Mutational analysis of an antibody Fv modelled against a betaproteobacterial SAM-dependent methyltransferase

Target sequence: MITTTIAELQSALRLLANDIAVSVPWDALHKWAGSNPLAVEHYAQLQGLWNEVWWEANRATPAPAVYLYHGSAKLTLVRESTLDDPPAVALQDLACISVPQ

Starting Fv: VH: EVQLQESGPSLVKPSQTLSLTCSVTGDSVTSGLWSWIRKFPGNKLEYMGYIIFDGDELYHPSLKSRISITRDTSKNQYYLQLNSVTTEDTATYYCARGIPGYWGQGTSVTVSS VL: DIVLTQSPATLSVTPGDSVSLSCRASQSVLSHLHWYQQKSHESPRLLIKYASKLMSGIPSRFSGSGSGTDFTLSINSVETEDFGMYFCQQSLGFIATFGGGTKLEIK

A model of the two together, with the target as the first chain:
């Protein structure tokens, strides 16, 4: 059975593929993950979903980096960081290491 | 270039609310991440929380029950409100942007009867 | 919370000496570690972002290294203007945390 929460997440990532930013409520993320907080494997799965969504429309190029902004209500994903001004954390950094926060 | 300037009272009584204003020029408070940081006597820095470009916020867990960070986009200002202060809230308060790479000059706040 | 432990607490040197300041994280912060200088009566100044990226306008005698849990700020040939407090800060966690600082003072 495919849950509606994964389809909602894919839809948000499709909006991100066509726009600079998208926000996903934590409630939706925790429902998708089945846990709170998100773990390394959930960030890895999110990176994988982003790669797939990007590939659907942009097969000639690798998926651009996605940066995360944390808030109390939602997670905001941004395709381009204004690089002079993080504290945005790259999704690929959270997804590919054995020691995330 | 982005500039930040704190303003507000220098003396607040215990149990009252500390309210500070950060006035921003050179960029919009709807662009990026805007934070409040304080430095206690003894040089300890604490990241209190932030508000981001879409208006969402995140607070230090130890302050969550009594802190609020808000903004007024028409004035290009953002605000700190810290309720129920004690003498342990005596510090220099900074507004800041980003990592942060941009800091205000700081405002000294004393909590005393 | 990610705890950052800076050592030494105080470092007394003569201008011209080369020094290293240590910052150790309680868990990996990857390269999300930043260094600040704060002189008396001034706001903190960002020297190095992301462990090793020197900020524009900062003298090349400053450099940073490390990843994961162990980080170093190096000052090659300390100048009199370099005396003051140095802080490390991580940005991998939800809320940033700062180290306790190292005071660089004249011997």
């Amino acid at each position: 059975m495919i849950t509606t929460t994964i389809a909602e997440l894919q839809s948000a990532l499709r909006l991100l593929a066509n726009d600079i930013a998208v926000s996903v409520p934590w409630d939706a993320l925790h429902k998708w993950a089945g846990s709170n907080p998100l773990a390394v494997e959930h960030y890895a799965q999110l990176q994988g979903l982003w790669n797939e969504v990007w590939w659907e429309a942009n097969r000639a190029t690798p998926a651009p980096a996605v940066y995360l902004y944390h808030g109390s209500a939602k997670l905001t994903l941004v395709r381009e960081s204004t690089l002079d001004d993080p504290p945005a954390v790259a999704l690929q950094d959270l997804a590919c290491i054995s020691v995330p926060q | 270039e982005v500039q930040l300037q704190e303003s507000g009272p220098s003396l607040v009584k215990p149990s009252q609310t500390l309210s500070l204003t950060c006035s921003v020029t050179g960029d919009s408070v709807t662009s990026g991440l805007w934070s409040w940081i304080r430095k206690f006597p003894g040089n300890k820095l604490e990241y209190m929380g932030y508000i981001i470009f879409d208006g969402d916020e995140l607070y230090h867990p130890s302050l969550k029950s009594r802190i609020s960070i808000t903004r007024d986009t028409s004035k290009n200002q953002y605000y700190l409100q810290l309720n129920s202060v004690t003498t342990e809230d005596t510090a220099t308060y900074y507004c800041a942007r980003g990592i942060p790479g941009y800091w205000g000059q700081g405002t000294s706040v004393t909590v005393s009867s | 919370d990610i705890v950052l432990t800076q050592s030494p607490a105080t470092l007394s040197v003569t201008p011209g000496d080369s020094v290293s300041l240590s910052c150790r994280a309680s868990q990996s912060v990857l390269s999300h570690l930043h260094w600040y200088q704060q002189k008396s009566h001034e706001s903190p100044r960002l020297l190095i972002k992301y462990a090793s990226k020197l900020m524009s306008g900062i003298p090349s005698r400053f450099s940073g290294s490390g990843s994961g849990t162990d980080f170093t700020l190096s000052i090659n040939s300390v100048e009199t203007e370099d005396f003051g407090m140095y802080f490390c800060q991580q940005s991998l966690g939800f809320i940033a945390t700062f180290g306790g600082g190292t005071k660089l003072e004249i011997k």

Residues are numbered sequentially along each chain, not by an antibody convention. All structures and binding changes were computed, and none was measured. In the starting model, heavy CDR2 lay against target Tyr69 to Val78, a pair of strands joined by a short loop. Heavy Leu33 touched Pro87 in a longer target loop, while the light chain met target His70, Val89, Asp93 and Ile97. Each variant was made from and compared with the working design, the best obtained up to that point.

Heavy E57D, in CDR2, left predicted binding unchanged and was not kept. Glu57 had hydrogen-bonded to target Ser72 through its backbone, and Asp57 preserved the backbone pairing, which suggests that side-chain length mattered little.

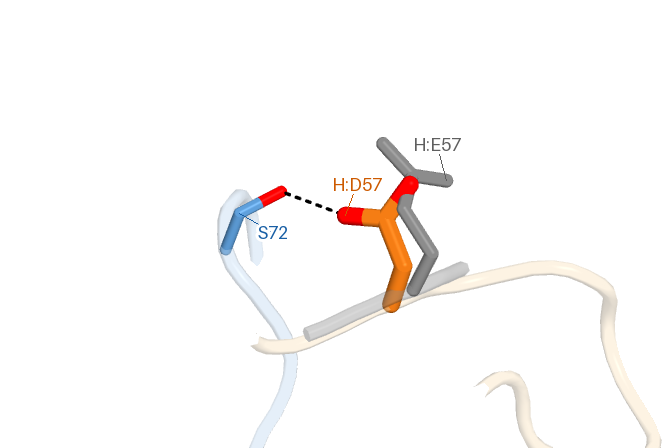
Heavy E57D beside target Ser72, with the old side chain gray, the new one orange and target residues blue. These views use one predicted model apiece and draw its polar contacts as dashes; the text counts only contacts that most of the models share.

Heavy G98W, in CDR3, was predicted to bind worse. Where glycine had only grazed target Asp85 and Pro87, tryptophan packed against Pro87 and hydrogen-bonded to its backbone, and light Lys49 gained a salt bridge to target Asp85. These added contacts do not explain the decline.

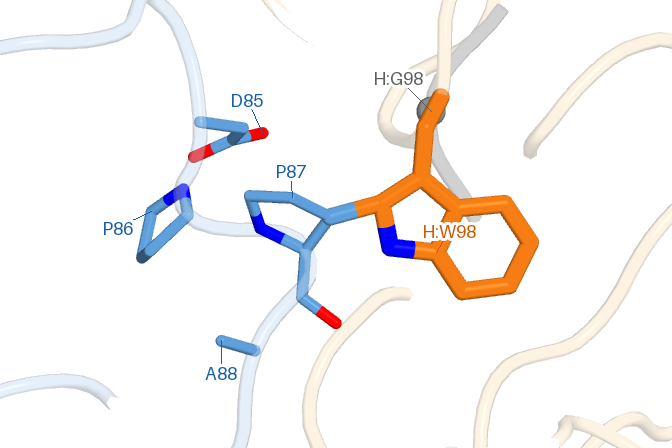
Heavy G98W with target Asp85 to Ala88.

Light S91G, in CDR3, was predicted to be tolerated, without a gain that warranted keeping it. Serine had made marginal contact with target Pro87 and Val89, as glycine did with Ala88 and Val89. Heavy Leu33 exchanged target Pro87 for Tyr69.

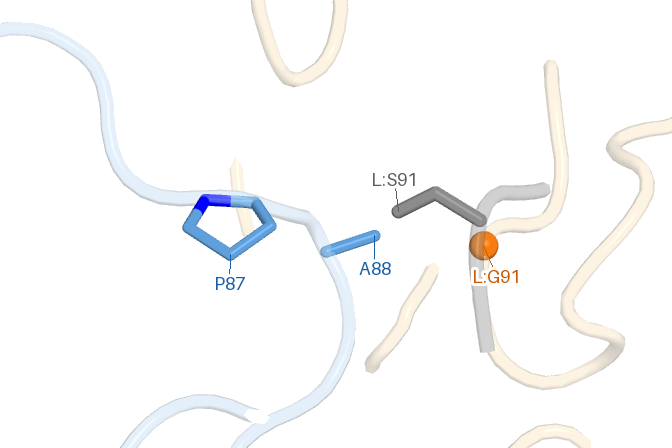
Light S91G near target Pro87 and Ala88.

With heavy Y50D, in CDR2, predicted binding was greatly reduced. Tyrosine had packed on target His70 and hydrogen-bonded to its backbone, whereas the variant could not be placed reliably. Aspartate probably lacked both the reach and the aromatic surface for this role.

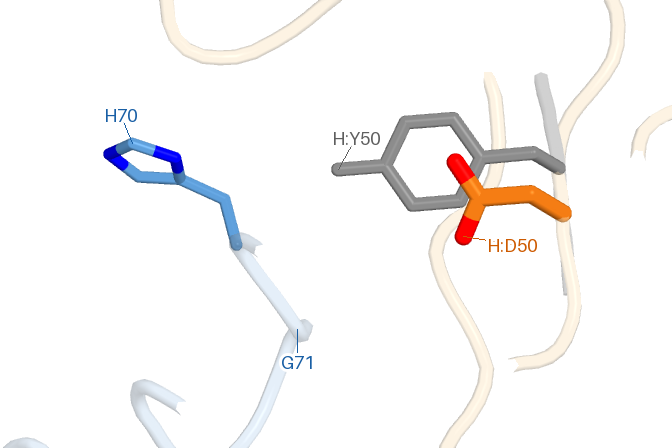
Heavy Y50D with target His70 and Gly71.

Heavy D56L, also in CDR2, was predicted to be severely damaging. Asp56 had hydrogen-bonded to target Ser72 and the backbone of Ala73 and Lys74, and the leucine variant gave no dependable complex. A carboxylate can accept hydrogen bonds from the amides of such a loop, which a hydrocarbon side chain cannot.

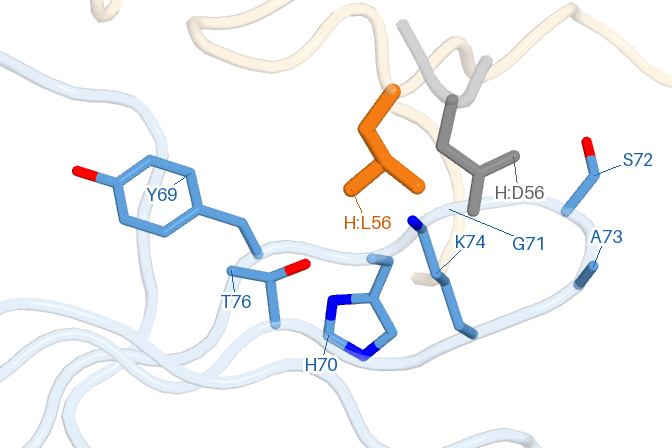
Heavy D56L at the target segment from Tyr69 to Lys74.

Heavy I52Y/D56L/R97T was predicted to bind far worse. It replaced CDR2 Ile52, which packed on target Tyr69, and CDR3 Arg97, at the fringe of target Asp85, and its binding mode was uncertain. Because D56L alone was so costly, the other mutations could not be judged.

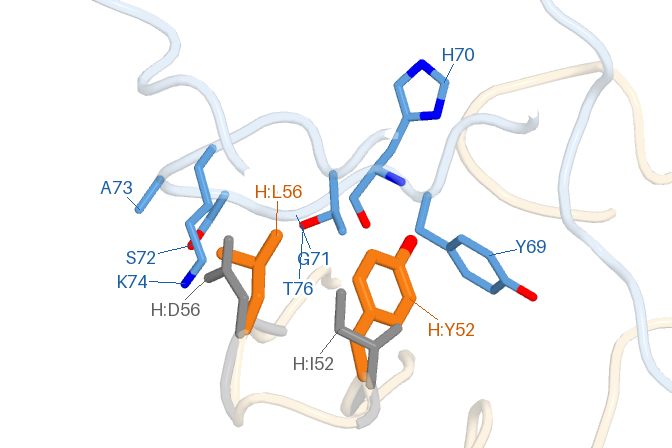
Heavy I52Y and D56L laid onto the earlier design's pose, with target Tyr69 to Lys74.

Light G93Q, in CDR3, greatly improved predicted binding and became the working design. Glycine had made no persistent contact, but glutamine hydrogen-bonded to the backbone of target Pro100. Light Gln27 also bonded to the backbone of target Ser98, and light Leu92 packed on target Val99 and bonded through its own backbone to Gln101. Securing the target's C-terminal tail apparently outweighed the lost packing on target Gly71 and Val89.

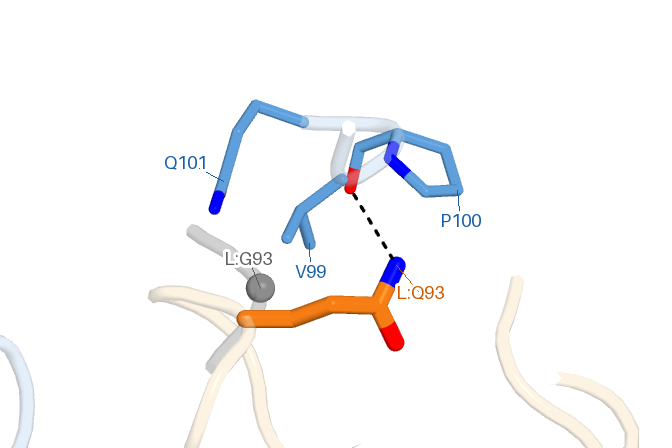
Light G93Q with target Val99, Pro100 and Gln101.

Light Q93N was predicted to bind much worse. The hydrogen bond to target Pro100 disappeared, as did the contacts of light Gln27 with target Ser98 and light Leu30 with target Ile97. Asparagine offers the same amide on a shorter arm, so reach seemed to be decisive.

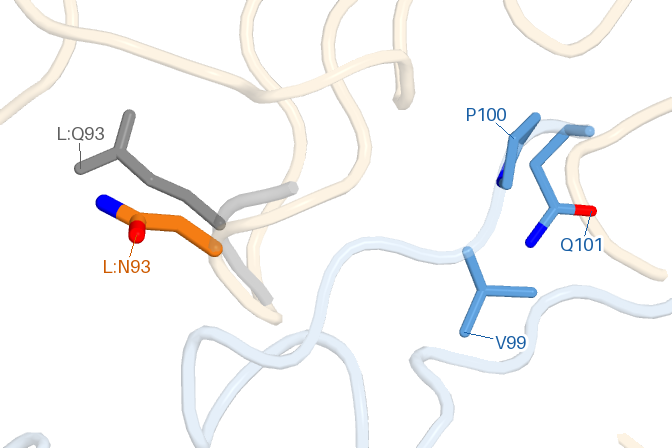
Light Q93N alongside target Val99 to Gln101.

Predicted binding was reduced by light S91A. Serine and alanine both merely brushed target Val89, but light Gln27 and Leu92 lost their hydrogen bonds to the tail. The effect was probably indirect, and since glycine had been tolerated before G93Q, it could not simply be attributed to the missing hydroxyl.

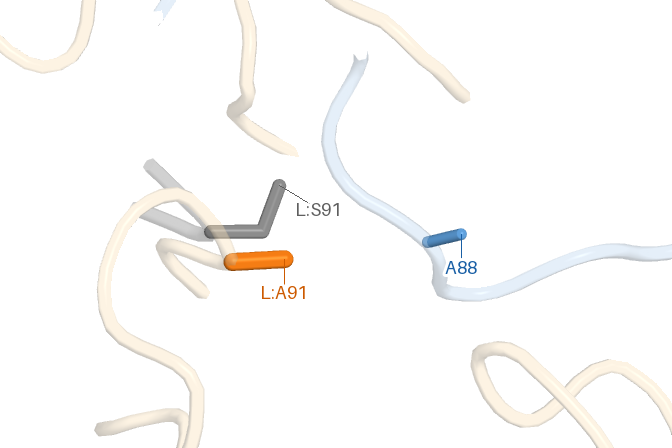
Light S91A near target Ala88.

Heavy L58V combined with light L30Q/F94V was predicted to be highly damaging. Heavy Leu58 in CDR2 had packed on target His70, light Leu30 in CDR1 on target Asp93 and Ile97, and light Phe94 in CDR3 among target Leu68, His70, Val89, Leu94 and Gln101. No reliable pose emerged. Loss of hydrophobic surface was a likely cause, though no single mutation could be blamed.

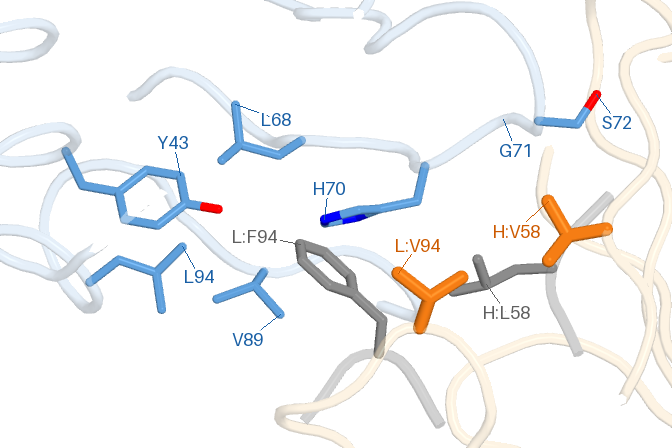
Heavy L58V and light F94V with target Leu68, His70, Val89 and Leu94.

Light F94K sharply reduced predicted binding. Lysine still touched target His70 and Gln101 but gave up Leu68, Val89 and Leu94, along with the backbone hydrogen bond to Gln101. This largely nonpolar patch appeared to suit a broad aromatic ring better than a slender, charged side chain.

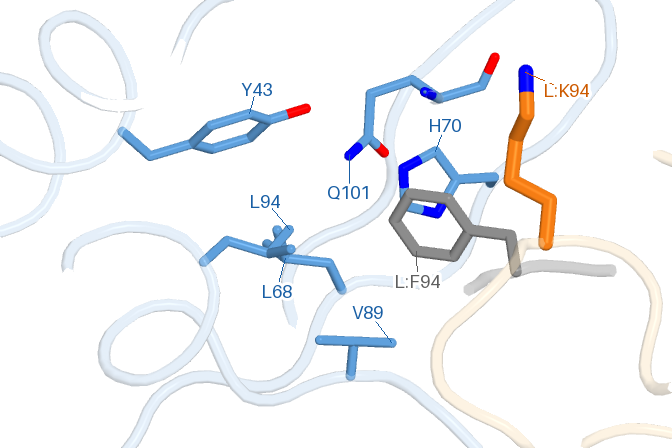
Light F94K among target Leu68, His70, Val89, Leu94 and Gln101.

Heavy E57D, now in the G93Q background, again left predicted binding unchanged and was set aside. Both acids made the same hydrogen bonds with target Ser72, consistent with a position that accepts either length.

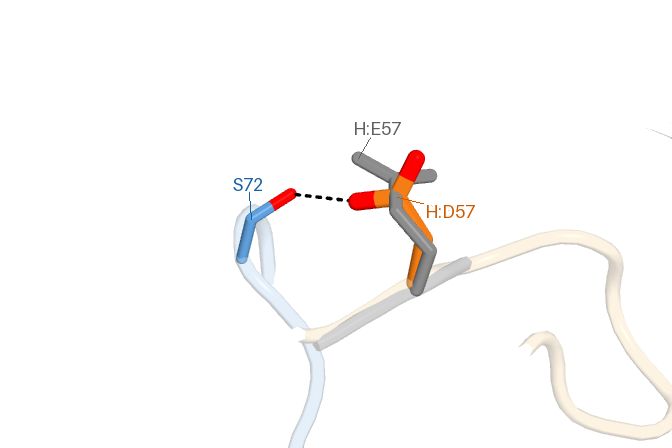
Heavy E57D and target Ser72 in the G93Q background.

Heavy I52L with light S91G/Q93K was predicted to bind worse. Heavy Leu52 still packed on target Tyr69 and light Gly91 remained peripheral, but light Lys93 found no stable partner, and light Gln27 and Leu92 released the tail. Losing the glutamine was a plausible cause, although Q93K was not tested alone. If so, length without the amide was insufficient.

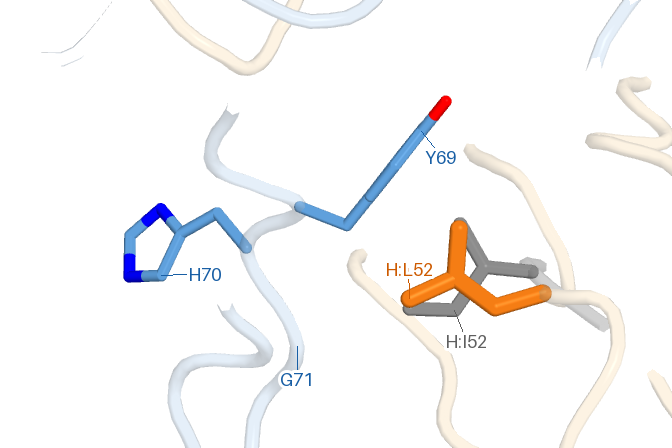
Heavy I52L with target Tyr69, His70 and Gly71.

Heavy I99R, in CDR3, was predicted to be advantageous and joined G93Q in the working design. Isoleucine had scarcely reached target Asp85, whereas arginine hydrogen-bonded to the backbone of Pro87 and packed on Ala88. Heavy Arg97 gained a salt bridge to target Asp84 and a hydrogen bond to the Leu83 backbone, and the heavy Leu33 backbone bonded to target Asp84. A long, basic donor seemed well matched to this acidic loop and its carbonyl groups.

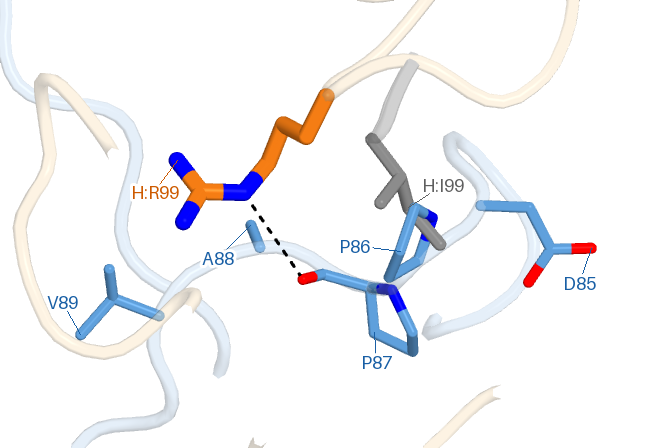
Heavy I99R along target Asp85 to Val89.

Heavy D56Y/G101Y together with light L92Y was predicted to bind far worse. Heavy Asp56 had held the target Ser72 loop and formed a salt bridge with target Lys74, heavy Gly101 had paired with the target Asp85 backbone, and light Leu92 had engaged the tail. The variant's placement was unreliable. Removing the carboxylate may have sufficed, as with D56L, but the effects were not separated.

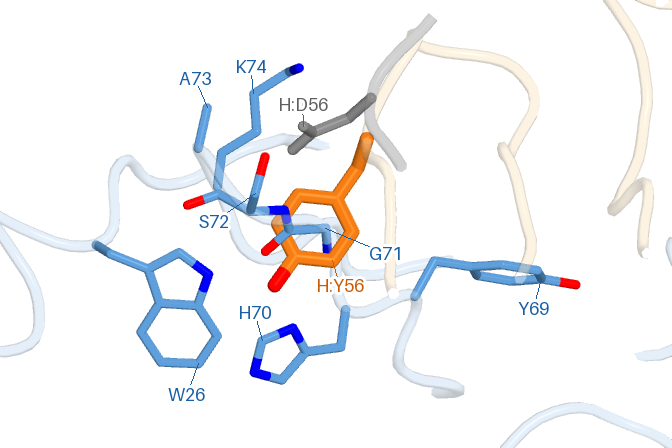
Heavy D56Y laid onto the earlier design's pose, with target Tyr69 to Lys74.

Heavy S31R/G101R with light H32N improved predicted binding, and all were carried into the working design. In heavy CDR3, Arg101 retained glycine's backbone hydrogen bond to target Asp85 while adding packing and a salt bridge. In light CDR1, Asn32 kept histidine's hydrogen bond to target Asp93 but not its packing. Neither residue at heavy CDR1 position 31 made a lasting contact, and heavy Arg99 shifted from target Ala88 to Pro86. The new charge pair offered a reasonable explanation, but no variant isolated it.

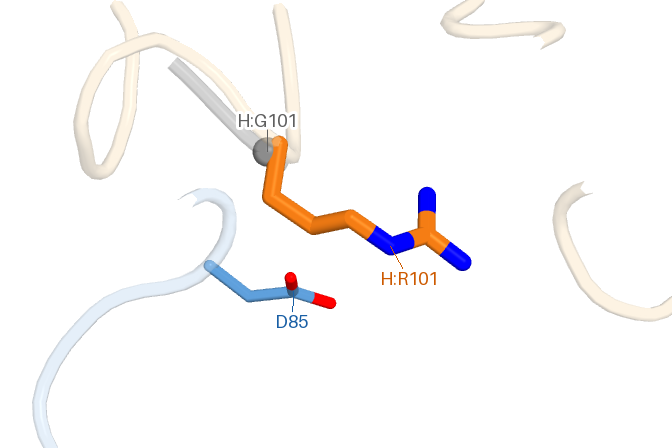
Heavy G101R with target Asp85.

Light Y50F, in CDR2, was predicted to be neutral and was not adopted. Tyrosine had packed on target Pro87, and phenylalanine touched both Pro86 and Pro87. The ring therefore seemed to supply the contact, with little help from the hydroxyl.

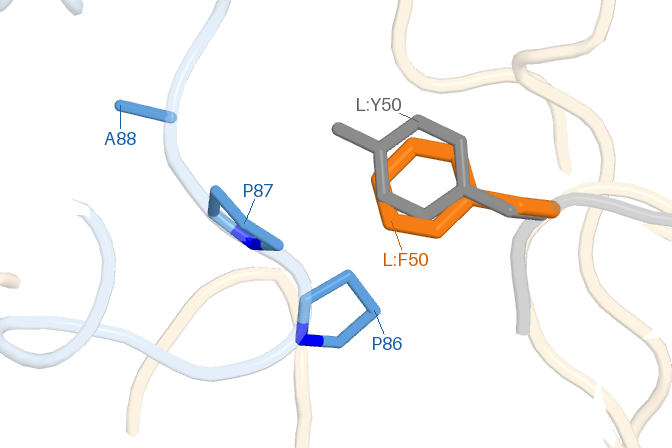
Light Y50F with target Pro86 to Ala88.

The best design overall carried heavy S31R/I99R/G101R and light H32N/G93Q. Its interface was modelled with confidence, and it was predicted to bind far better than the starting Fv.

Final Fv: VH: EVQLQESGPSLVKPSQTLSLTCSVTGDSVTRGLWSWIRKFPGNKLEYMGYIIFDGDELYHPSLKSRISITRDTSKNQYYLQLNSVTTEDTATYYCARGRPRYWGQGTSVTVSS VL: DIVLTQSPATLSVTPGDSVSLSCRASQSVLSNLHWYQQKSHESPRLLIKYASKLMSGIPSRFSGSGSGTDFTLSINSVETEDFGMYFCQQSLQFIATFGGGTKLEIK

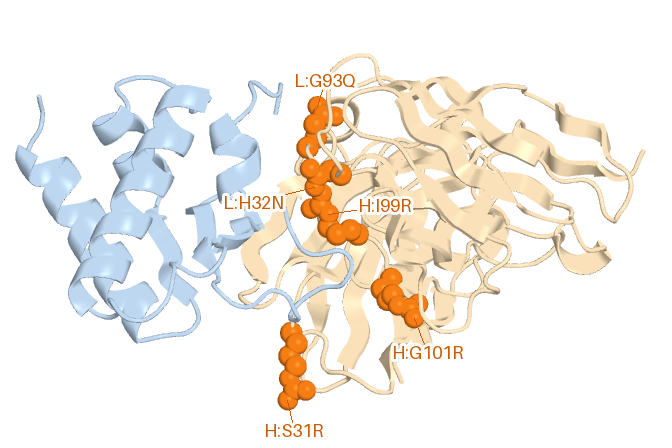
The final complex, with the target pale blue, the Fv pale orange and side chains that differ from the start as orange spheres.

Against target Tyr69 to Lys74, the predictions favored tyrosine at heavy 50 to cover and hydrogen-bond to His70, and aspartate at heavy 56 to hold the adjoining loop. The nonpolar patch of target Leu68, Val89 and Leu94 was best served by phenylalanine at light 94, and the target's tail by glutamine at light 93. The acidic loop at target Asp84 and Asp85 favored a basic heavy CDR3, with arginine at 97, 99 and 101, although only Arg99 was tested alone. Either acid served at heavy 57, as did tyrosine or phenylalanine at light 50. The predictions argued against a short acid at heavy 50, loss of the heavy 56 carboxylate, lysine at light 94 and a shorter amide at light 93. They also disfavored alanine at light 91 and tryptophan at heavy 98, the latter despite its added contacts.